# Designing a minibinder against a putative acetyltransferase

Target, a putative acetyltransferase: MLATMVTLRRYVPADCDATVEIFLRAIREVASKDYTPAQIEAWAQVADRQAWAERRSNRPTWVAEAADLPIGFADLGSDGHLDMMFVYPGHQGIGAATALLRTIEEEARALGLSRIFTEASLTARPFFERRGFVVLTRQSVEKRGQALANFRMGKLLP

Starting minibinder: MSLEERLRAFLKEFKRELREIIAENDDDEEIERQMKKALRRYLKEMKKRFPELDEKDLKTLLNIVYGYYRGKALPDEPFEYPLKKDDDDEQ

A model of the two together, with the target as the first chain:
Amino acid sequence: MLATMVTLRRYVPADCDATVEIFLRAIREVASKDYTPAQIEAWAQVADRQAWAERRSNRPTWVAEAADLPIGFADLGSDGHLDMMFVYPGHQGIGAATALLRTIEEEARALGLSRIFTEASLTARPFFERRGFVVLTRQSVEKRGQALANFRMGKLLP
Amino acid sequence: MSLEERLRAFLKEFKRELREIIAENDDDEEIERQMKKALRRYLKEMKKRFPELDEKDLKTLLNIVYGYYRGKALPDEPFEYPLKKDDDDEQ
């Protein structure tokens, strides 16, 4: 019953502030279990709101809603790159991340893409593995003086 | 009215009350206190209006609404969702 109350729609510019808030909260409150406070502080920043808004508008981007409120978002580049996928903390069990990924995969197939790839955080890796993504490499990215581990992961689309 | 329409209408009432609390108060601690008080009152009412729904689902819906407005009101402070599942869900 409750899982059917998550709906997907395309991002519009009015969603910008909600996507910033979802991004920051997901990192600060969920990813903090897998990263140090200094790493979280370095990662959870949006230095340029205009650039953020342009990036959300310039890539296919979807918003997940529950209770008619934005609670998550994800994007897909024309090359199959899933760059962003974030959900408000505390909404486990309603399937928002799963619904977003299904929508992304449907879009990728509609575009004729043979695969999707992403850079999954330590926190996100198990989610992607359960949905058929495989780790291609472990890597370290620099953000504001901090080194953060993540995983380049990919999934073939039949 | 369908169940979905009834739920939307009920949650719209709660959203309006949370917006009023935020608009009418200047103090962050008072805002949060009043939002939590409203949340508990709305849970009691929701249980009466939707006896066919599991209480866990009612708490989930109310926490979603609370979290959205709590995040807007105090954007840089983390918070825990106030409505816990019964005695096994403290974390």
């Amino acid at each position: 019953m409750l899982a059917t109350m998550v709906t997907l729609r395309r991002y519009v510019p009015a969603d910008c502030d909600a996507t910033v808030e979802i991004f920051l909260r997901a990192i600060r409150e969920v990813a903090s279990k897998d990263y140090t406070p200094a790493q979280i502080e370095a990662w959870a920043q949006v230095a340029d709101r205009q650039a953020w808004a342009e990036r959300r508008s310039n890539r296919p981007t979807w918003v997940a809603e529950a209770a008619d409120l934005p609670i998550g978002f994800a994007d897909l580049g024309s090359d199959g790159h899933l760059d962003m996928m974030f959900v408000y903390p505390g909404h486990q069990g309603i399937g928002a991340a799963t619904a977003l990924l299904r929508t992304i995969e449907e879009e990728a197939r509609a575009l004729g893409l043979s695969r999707i790839f992403t850079e999954a955080s330590l926190t996100a890796r198990p989610f992607f593995e359960r949905r058929g993504f495989v780790v291609l490499t472990r890597q370290s990215v620099e953000k504001r003086g901090q080194a953060l581990a993540n995983f380049r992961m990919g999934k073939l689309l039949p | 009215m369908s169940l979905e329409e009834r739920l939307r209408a009920f949650l719209k009432e709660f959203k309006r009350e949370l917006r009023e609390i935020i608009a009418e108060n200047d103090d962050d601690e008072e805002i949060e206190r009043q939002m939590k008080k409203a949340l508990r009152r709305y849970l009691k009412e929701m249980k009466k209006r939707f006896p066919e729904l599991d209480e866990k689902d009612l708490k989930t819906l109310l926490n979603i609404v609370y979290g959205y407005y709590r995040g807007k009101a105090l954007p840089d402070e983390p918070f825990e969702y106030p409505l816990k599942k019964d005695d096994d869900d403290e974390q």

All structures and binding effects here are computed, not measured.

## 1. Y69M and K72N

In helix 3, the binder's Tyr69 grazes target Leu69, and Lys72's backbone hydrogen-bonds to target Glu21. How are Y69M and K72N expected to affect binding?

It is likely much impaired. The mutant has no reliable modelled placement, so neither substitution can be singled out. The starting sequence remains the working design.

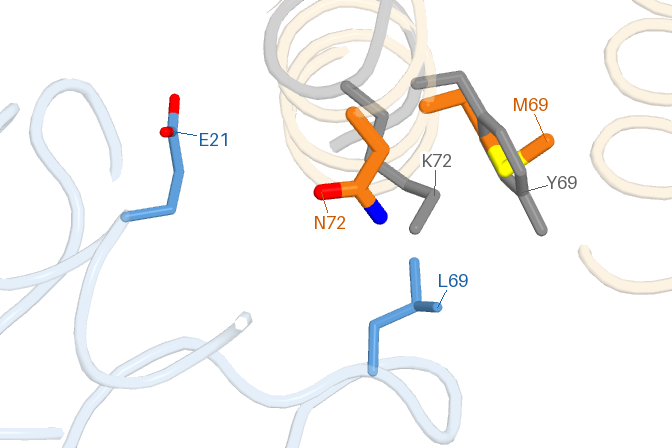
K72N and Y69M near target Glu21 and Leu69, with old side chains gray, new ones orange and target residues blue. In every panel, a dashed line is a polar contact in that particular model; some don't hold up in repeat predictions, and the text doesn't count them.

## 2. K15R and Y68R

The binder's Lys15, in helix 1, hydrogen-bonds to target Ala67's backbone. It and Tyr68 rest on target Leu69, and Tyr68 also meets Pro70. Do K15R and Y68R weaken the predicted interaction?

Yes, greatly, and no dependable complex emerges. Replacing a ring with a charged group may suit this nonpolar patch poorly, though K15R could contribute.

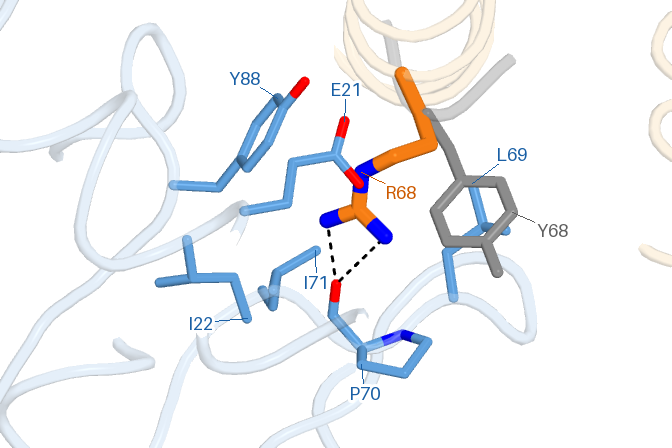
Y68R with target Glu21, Leu69, Pro70 and Tyr88.

## 3. L7V and E77K

The binder's Leu7, in helix 1, brushes target Met5, while loop residue Glu77 skims target Arg25. Which way, if any, do L7V and E77K move predicted binding?

Upward, and both are carried forward. Val7 grazes target Met1, and Lys77's backbone hydrogen-bonds to Arg25. The binder's Phe79 shifts from Arg25 to target Tyr88 and Pro89. Removing a negative charge may let the loop settle differently, although L7V's share is unknown.

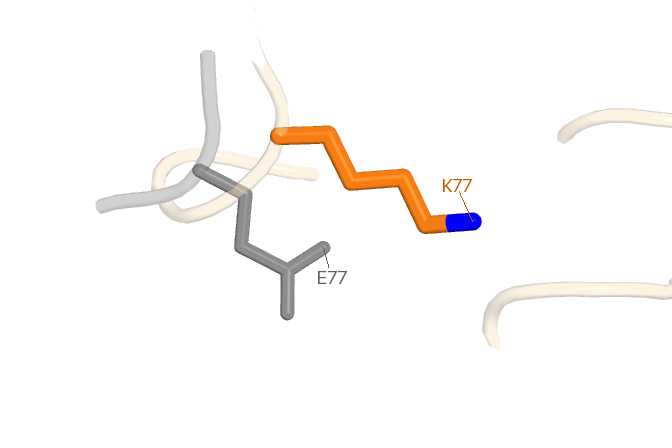
E77K, with no target residue close enough to be drawn.

## 4. I64V and Y68H

In helix 3, the binder's Ile64 lies against target Ala66 and His91, and Tyr68 against Leu69 and Pro70. What would you anticipate from I64V with Y68H?

Essentially no predicted change, so neither is kept. Val64 retains isoleucine's partners, while His68 holds Leu69 but loses Pro70. Smaller side chains seem tolerated, unless their effects cancel.

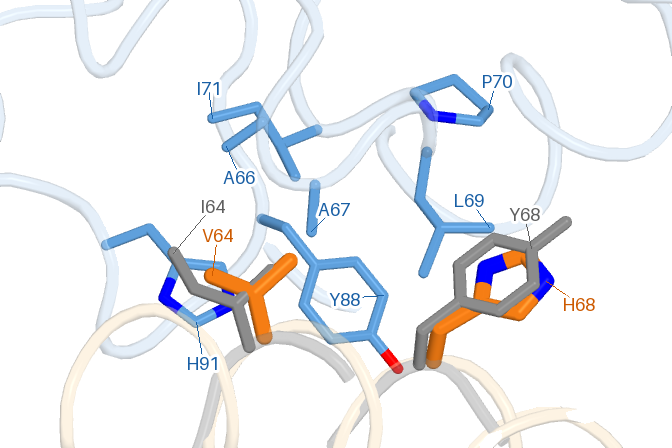
I64V and Y68H with target Ala66, Leu69, Pro70 and His91.

## 5. R8A, L53Q and I64L

The binder's Arg8 forms a salt bridge with target Asp68, loop residue Leu53 touches Met1, and Ile64 contacts Ala66 and His91. Would R8A, L53Q and I64L count as affinity-maturing?

No, predicted affinity erodes sharply. Gln53 keeps Met1 and Leu64 adds target Ile71, but Ala8 has no lasting contact and the binder's Lys77 loses its hydrogen bond. The missing salt bridge is a plausible cause.

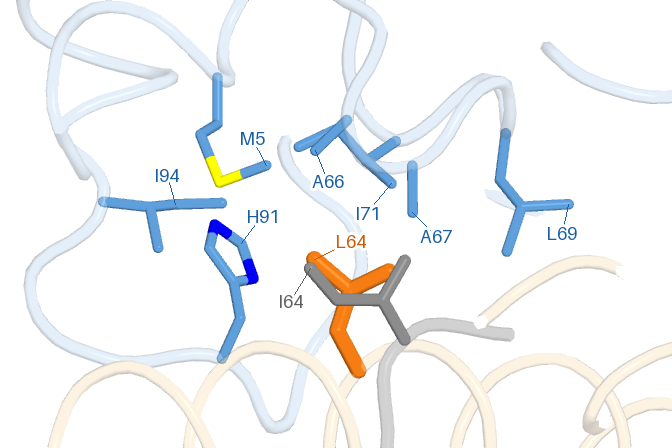
I64L with target Ala66, Ile71 and His91.

## 6. V65A, F79R and Y81F

The binder's Val65 sits on target Leu69. In the loop, Phe79 covers target Tyr88, Pro89 and Gly90, its backbone bonding to Glu29, while Tyr81 hydrogen-bonds to Gly90 and His91. Can V65A, F79R and Y81F together out-bind the working design?

No, the prediction falls far short. Ala65 scarcely reaches Leu69, and Arg79 and Phe81 keep some packing but lose those hydrogen bonds. Thinner nonpolar contact and a new charge near target Arg25 may both hurt.

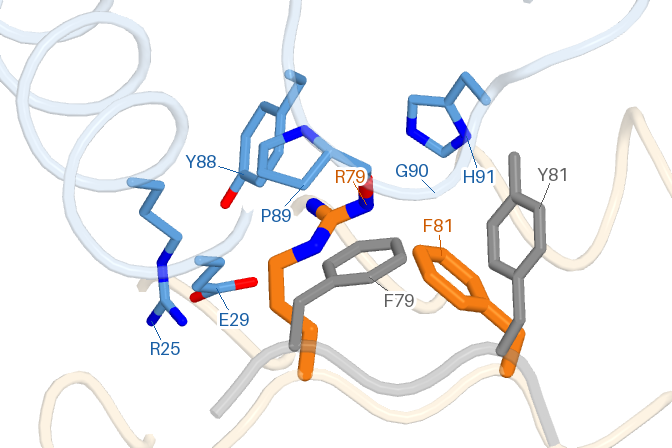
F79R and Y81F with target Arg25, Glu29, Tyr88 and His91.

## 7. V65N and P78W

The binder's Val65 contacts target Leu69, and Pro78 lightly touches target Arg25 and Glu29. What is the expected outcome of V65N with P78W?

Binding is likely far poorer, with no trustworthy arrangement of the chains. Asparagine, like alanine, may cover Leu69 inadequately, and losing proline may loosen the loop.

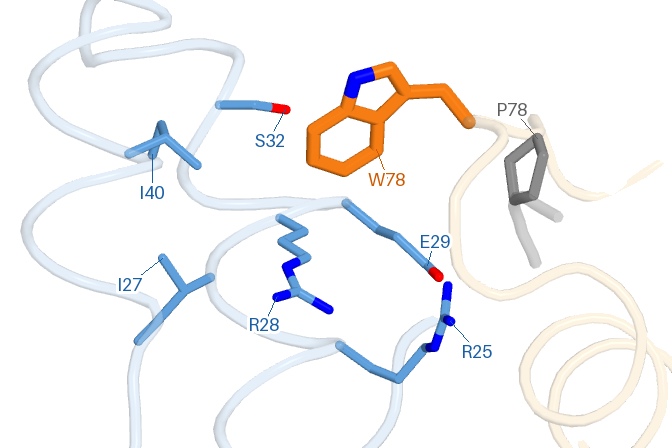
P78W with target Arg25, Arg28 and Glu29.

## 8. L53V, L61M and K72R

The binder's Leu53 meets target Met1, Leu61 meets Met5, and Lys72 now only brushes Glu21. Do L53V, L61M and K72R weaken the modelled interaction?

No, it is essentially unaffected, and the working design stands. Val53 lets go of the target, Met61 adds target Leu2, and Arg72 stays marginal. Preserving each side chain's chemical character probably limits the effect.

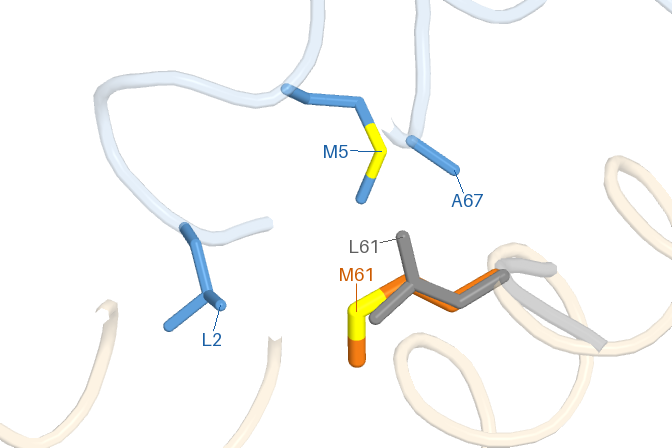
L61M with target Leu2, Met5 and Ala67.

## 9. D57E, Y69K and P78Y

The binder's Asp57 leans on target Leu2 and Tyr69 on Leu69, while Pro78 grazes Arg25 and Glu29. Where do D57E, Y69K and P78Y send predicted binding?

Steeply downward, leaving the binder's placement uncertain. This echoes the earlier replacements of Tyr69 and Pro78, so either may help shape the binding surface, though neither changes alone.

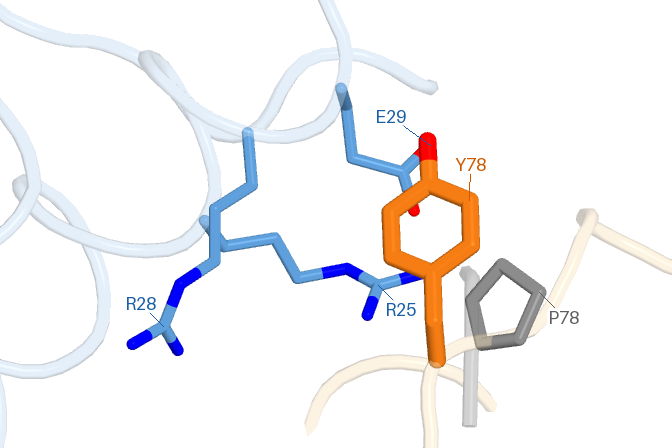
P78Y with target Arg25, Arg28 and Glu29.

## 10. E4D, I64V and Y81P

The binder's Glu4 skims target Met1, Ile64 contacts Ala66 and His91, and Tyr81 hydrogen-bonds to Gly90 and His91. What would you anticipate from E4D, I64V and Y81P?

A predicted improvement, and all three join the working design. Asp4 makes no lasting contact, Val64 adds target Leu69, and Pro81 simply rests on Gly90. The binder's Thr60 gains target Ile94, and Pro78 settles on Glu29. Valine may seat the helix better and proline may stiffen the loop, but the credit cannot be divided. Tyr81's hydrogen bonds appear dispensable.

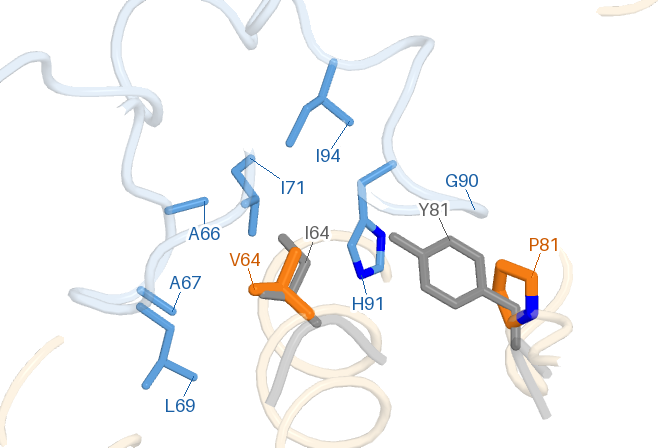
I64V and Y81P with target Ala66, Leu69, Gly90 and His91.

## 11. L39I, L43Y and D54P

The binder's Leu39 and Leu43, in helix 2, and loop residue Asp54 have no persistent target contact. Are L39I, L43Y and D54P affinity-maturing?

No, computed affinity drops heavily. The new residues also stay clear, yet the binder's Gly71 and Phe79 lose backbone hydrogen bonds to target Arg25 and Glu29. Disturbance of the binder's own fold may be responsible.

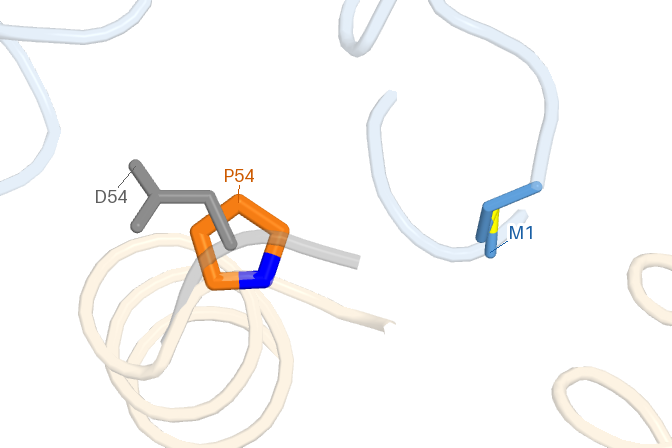
D54P with target Met1.

## 12. V64W, Y68F and G71I

The binder's Val64 contacts target Ala66, Leu69 and His91, Tyr68 covers Leu69 and Pro70, and Gly71's backbone bonds to Arg25. Can V64W, Y68F and G71I out-bind the working design?

No, the mutant is predicted to fall short. Trp64 spreads to target Leu2, Met5, Val6 and Ile94, Phe68 adds Ile71 and Tyr88, and Ile71 of the binder trades glycine's hydrogen bond for packing. The binder's Asp57 and Thr60 lose Met5, suggesting that added bulk displaces helix 3.

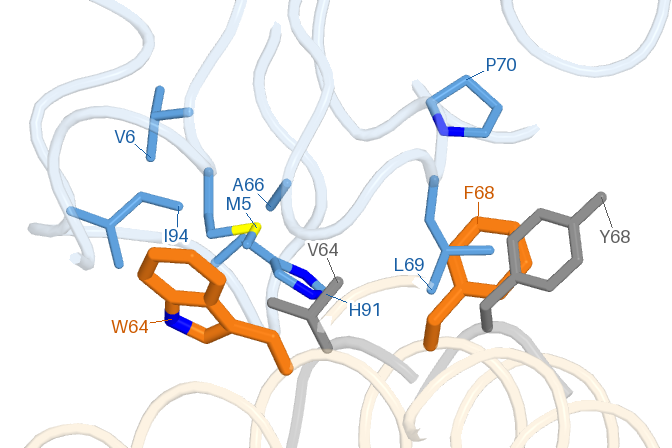
V64W and Y68F with target Met5, Leu69, Pro70 and His91.

## 13. D57N, Y68W and L74I

The binder's Asp57 touches target Met5, Tyr68 covers Leu69 and Pro70, and Leu74 brushes Arg25. What is expected of D57N, Y68W and L74I?

Binding is likely greatly impaired. Asn57 keeps Met5 and Trp68 adds a hydrogen bond to Pro70's backbone, but Ile74 disengages. The loop's backbone bonds to target Arg25 and Glu29 disappear, perhaps because the larger ring or newly branched residue shifts it.

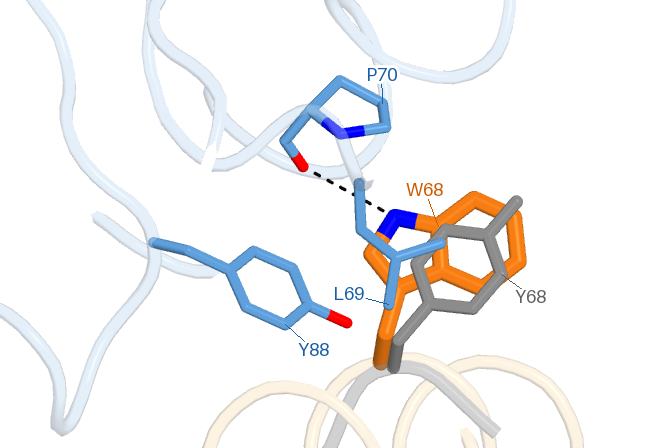
Y68W with target Leu69, Pro70 and Tyr88.

## 14. L11H, N63F and K72E

The binder's Leu11 rests on target Ala67, Asn63 grazes His91, and Lys72 now forms a salt bridge with Glu21. Do L11H, N63F and K72E weaken the predicted interaction?

Yes, severely. His11 and Phe63 keep similar contacts, but Glu72 loses the bridge and the binder shifts on the target. Repulsion from Glu21 is a reasonable suspect.

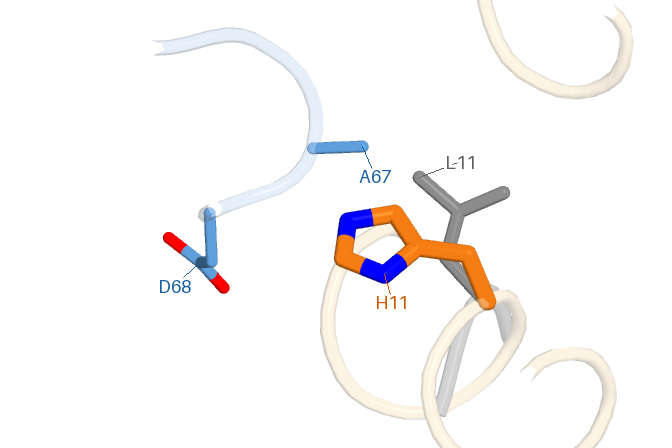
L11H with target Ala67 and Asp68.

## 15. L11I, D57K and L74F

The binder's Leu11 contacts target Ala67, Asp57 contacts Met5, and Leu74 skims Arg25. Which way do L11I, D57K and L74F move modelled binding?

Far downward. Lys57 hydrogen-bonds to target Leu2's backbone and Phe74's backbone to Arg25, but Ile11 loses Ala67. The binder's Arg8 also loses packing against target Asp68, and Pro75 its bond to Arg25. The new bonds apparently cannot offset these losses.

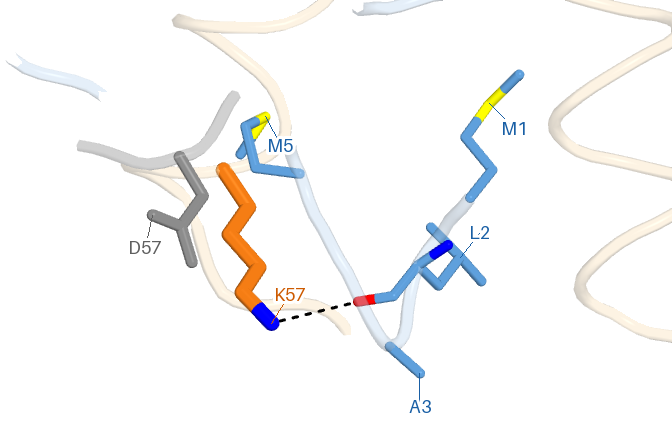
D57K with target Met1, Leu2 and Met5.

## What this target wants

The best design is mutant 10, carrying E4D, L7V, I64V, E77K and Y81P. It is predicted to bind far better than the start, with a confidently modelled interface.

Final sequence: MSLDERVRAFLKEFKRELREIIAENDDDEEIERQMKKALRRYLKEMKKRFPELDEKDLKTLLNVVYGYYRGKALPDKPFEPPLKKDDDDEQ

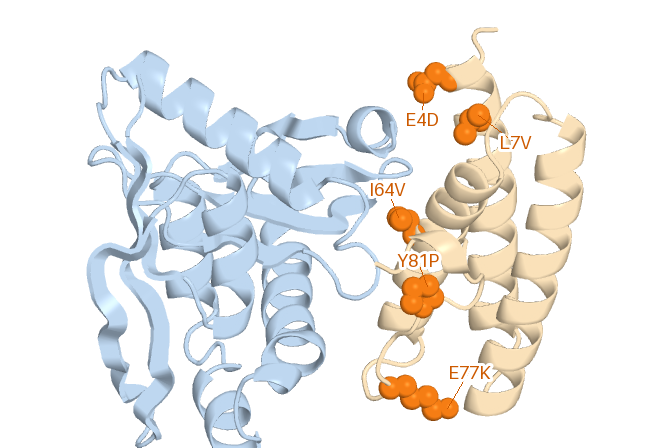
The final complex, with the target pale blue, the binder pale orange and side chains that differ from the start as orange spheres.

The predictions favor moderately sized nonpolar side chains at binder positions 11, 61, 64 and 65, against target Met5, Ala66, Ala67 and Leu69, with Tyr68 over Leu69 and Pro70. Around this patch they favor positive residues: Arg8 for target Asp68, Lys72 for Glu21, and Lys15 for Ala67's backbone.

Beyond helix 3, loop shape seems central. The backbones of binder Gly71, Pro75 and Lys77 bond to target Arg25, while Phe79 bonds to Glu29 and lays its ring on Tyr88, Gly90 and His91, flanked by Pro78 and Pro81.

The predictions discourage tryptophan at binder positions 64 and 68, smaller or polar residues at 65, negative charge at 72, replacing Tyr69 or Pro78, and assuming that residues outside the interface can change freely. Every mutant combines substitutions, so these preferences remain inferences.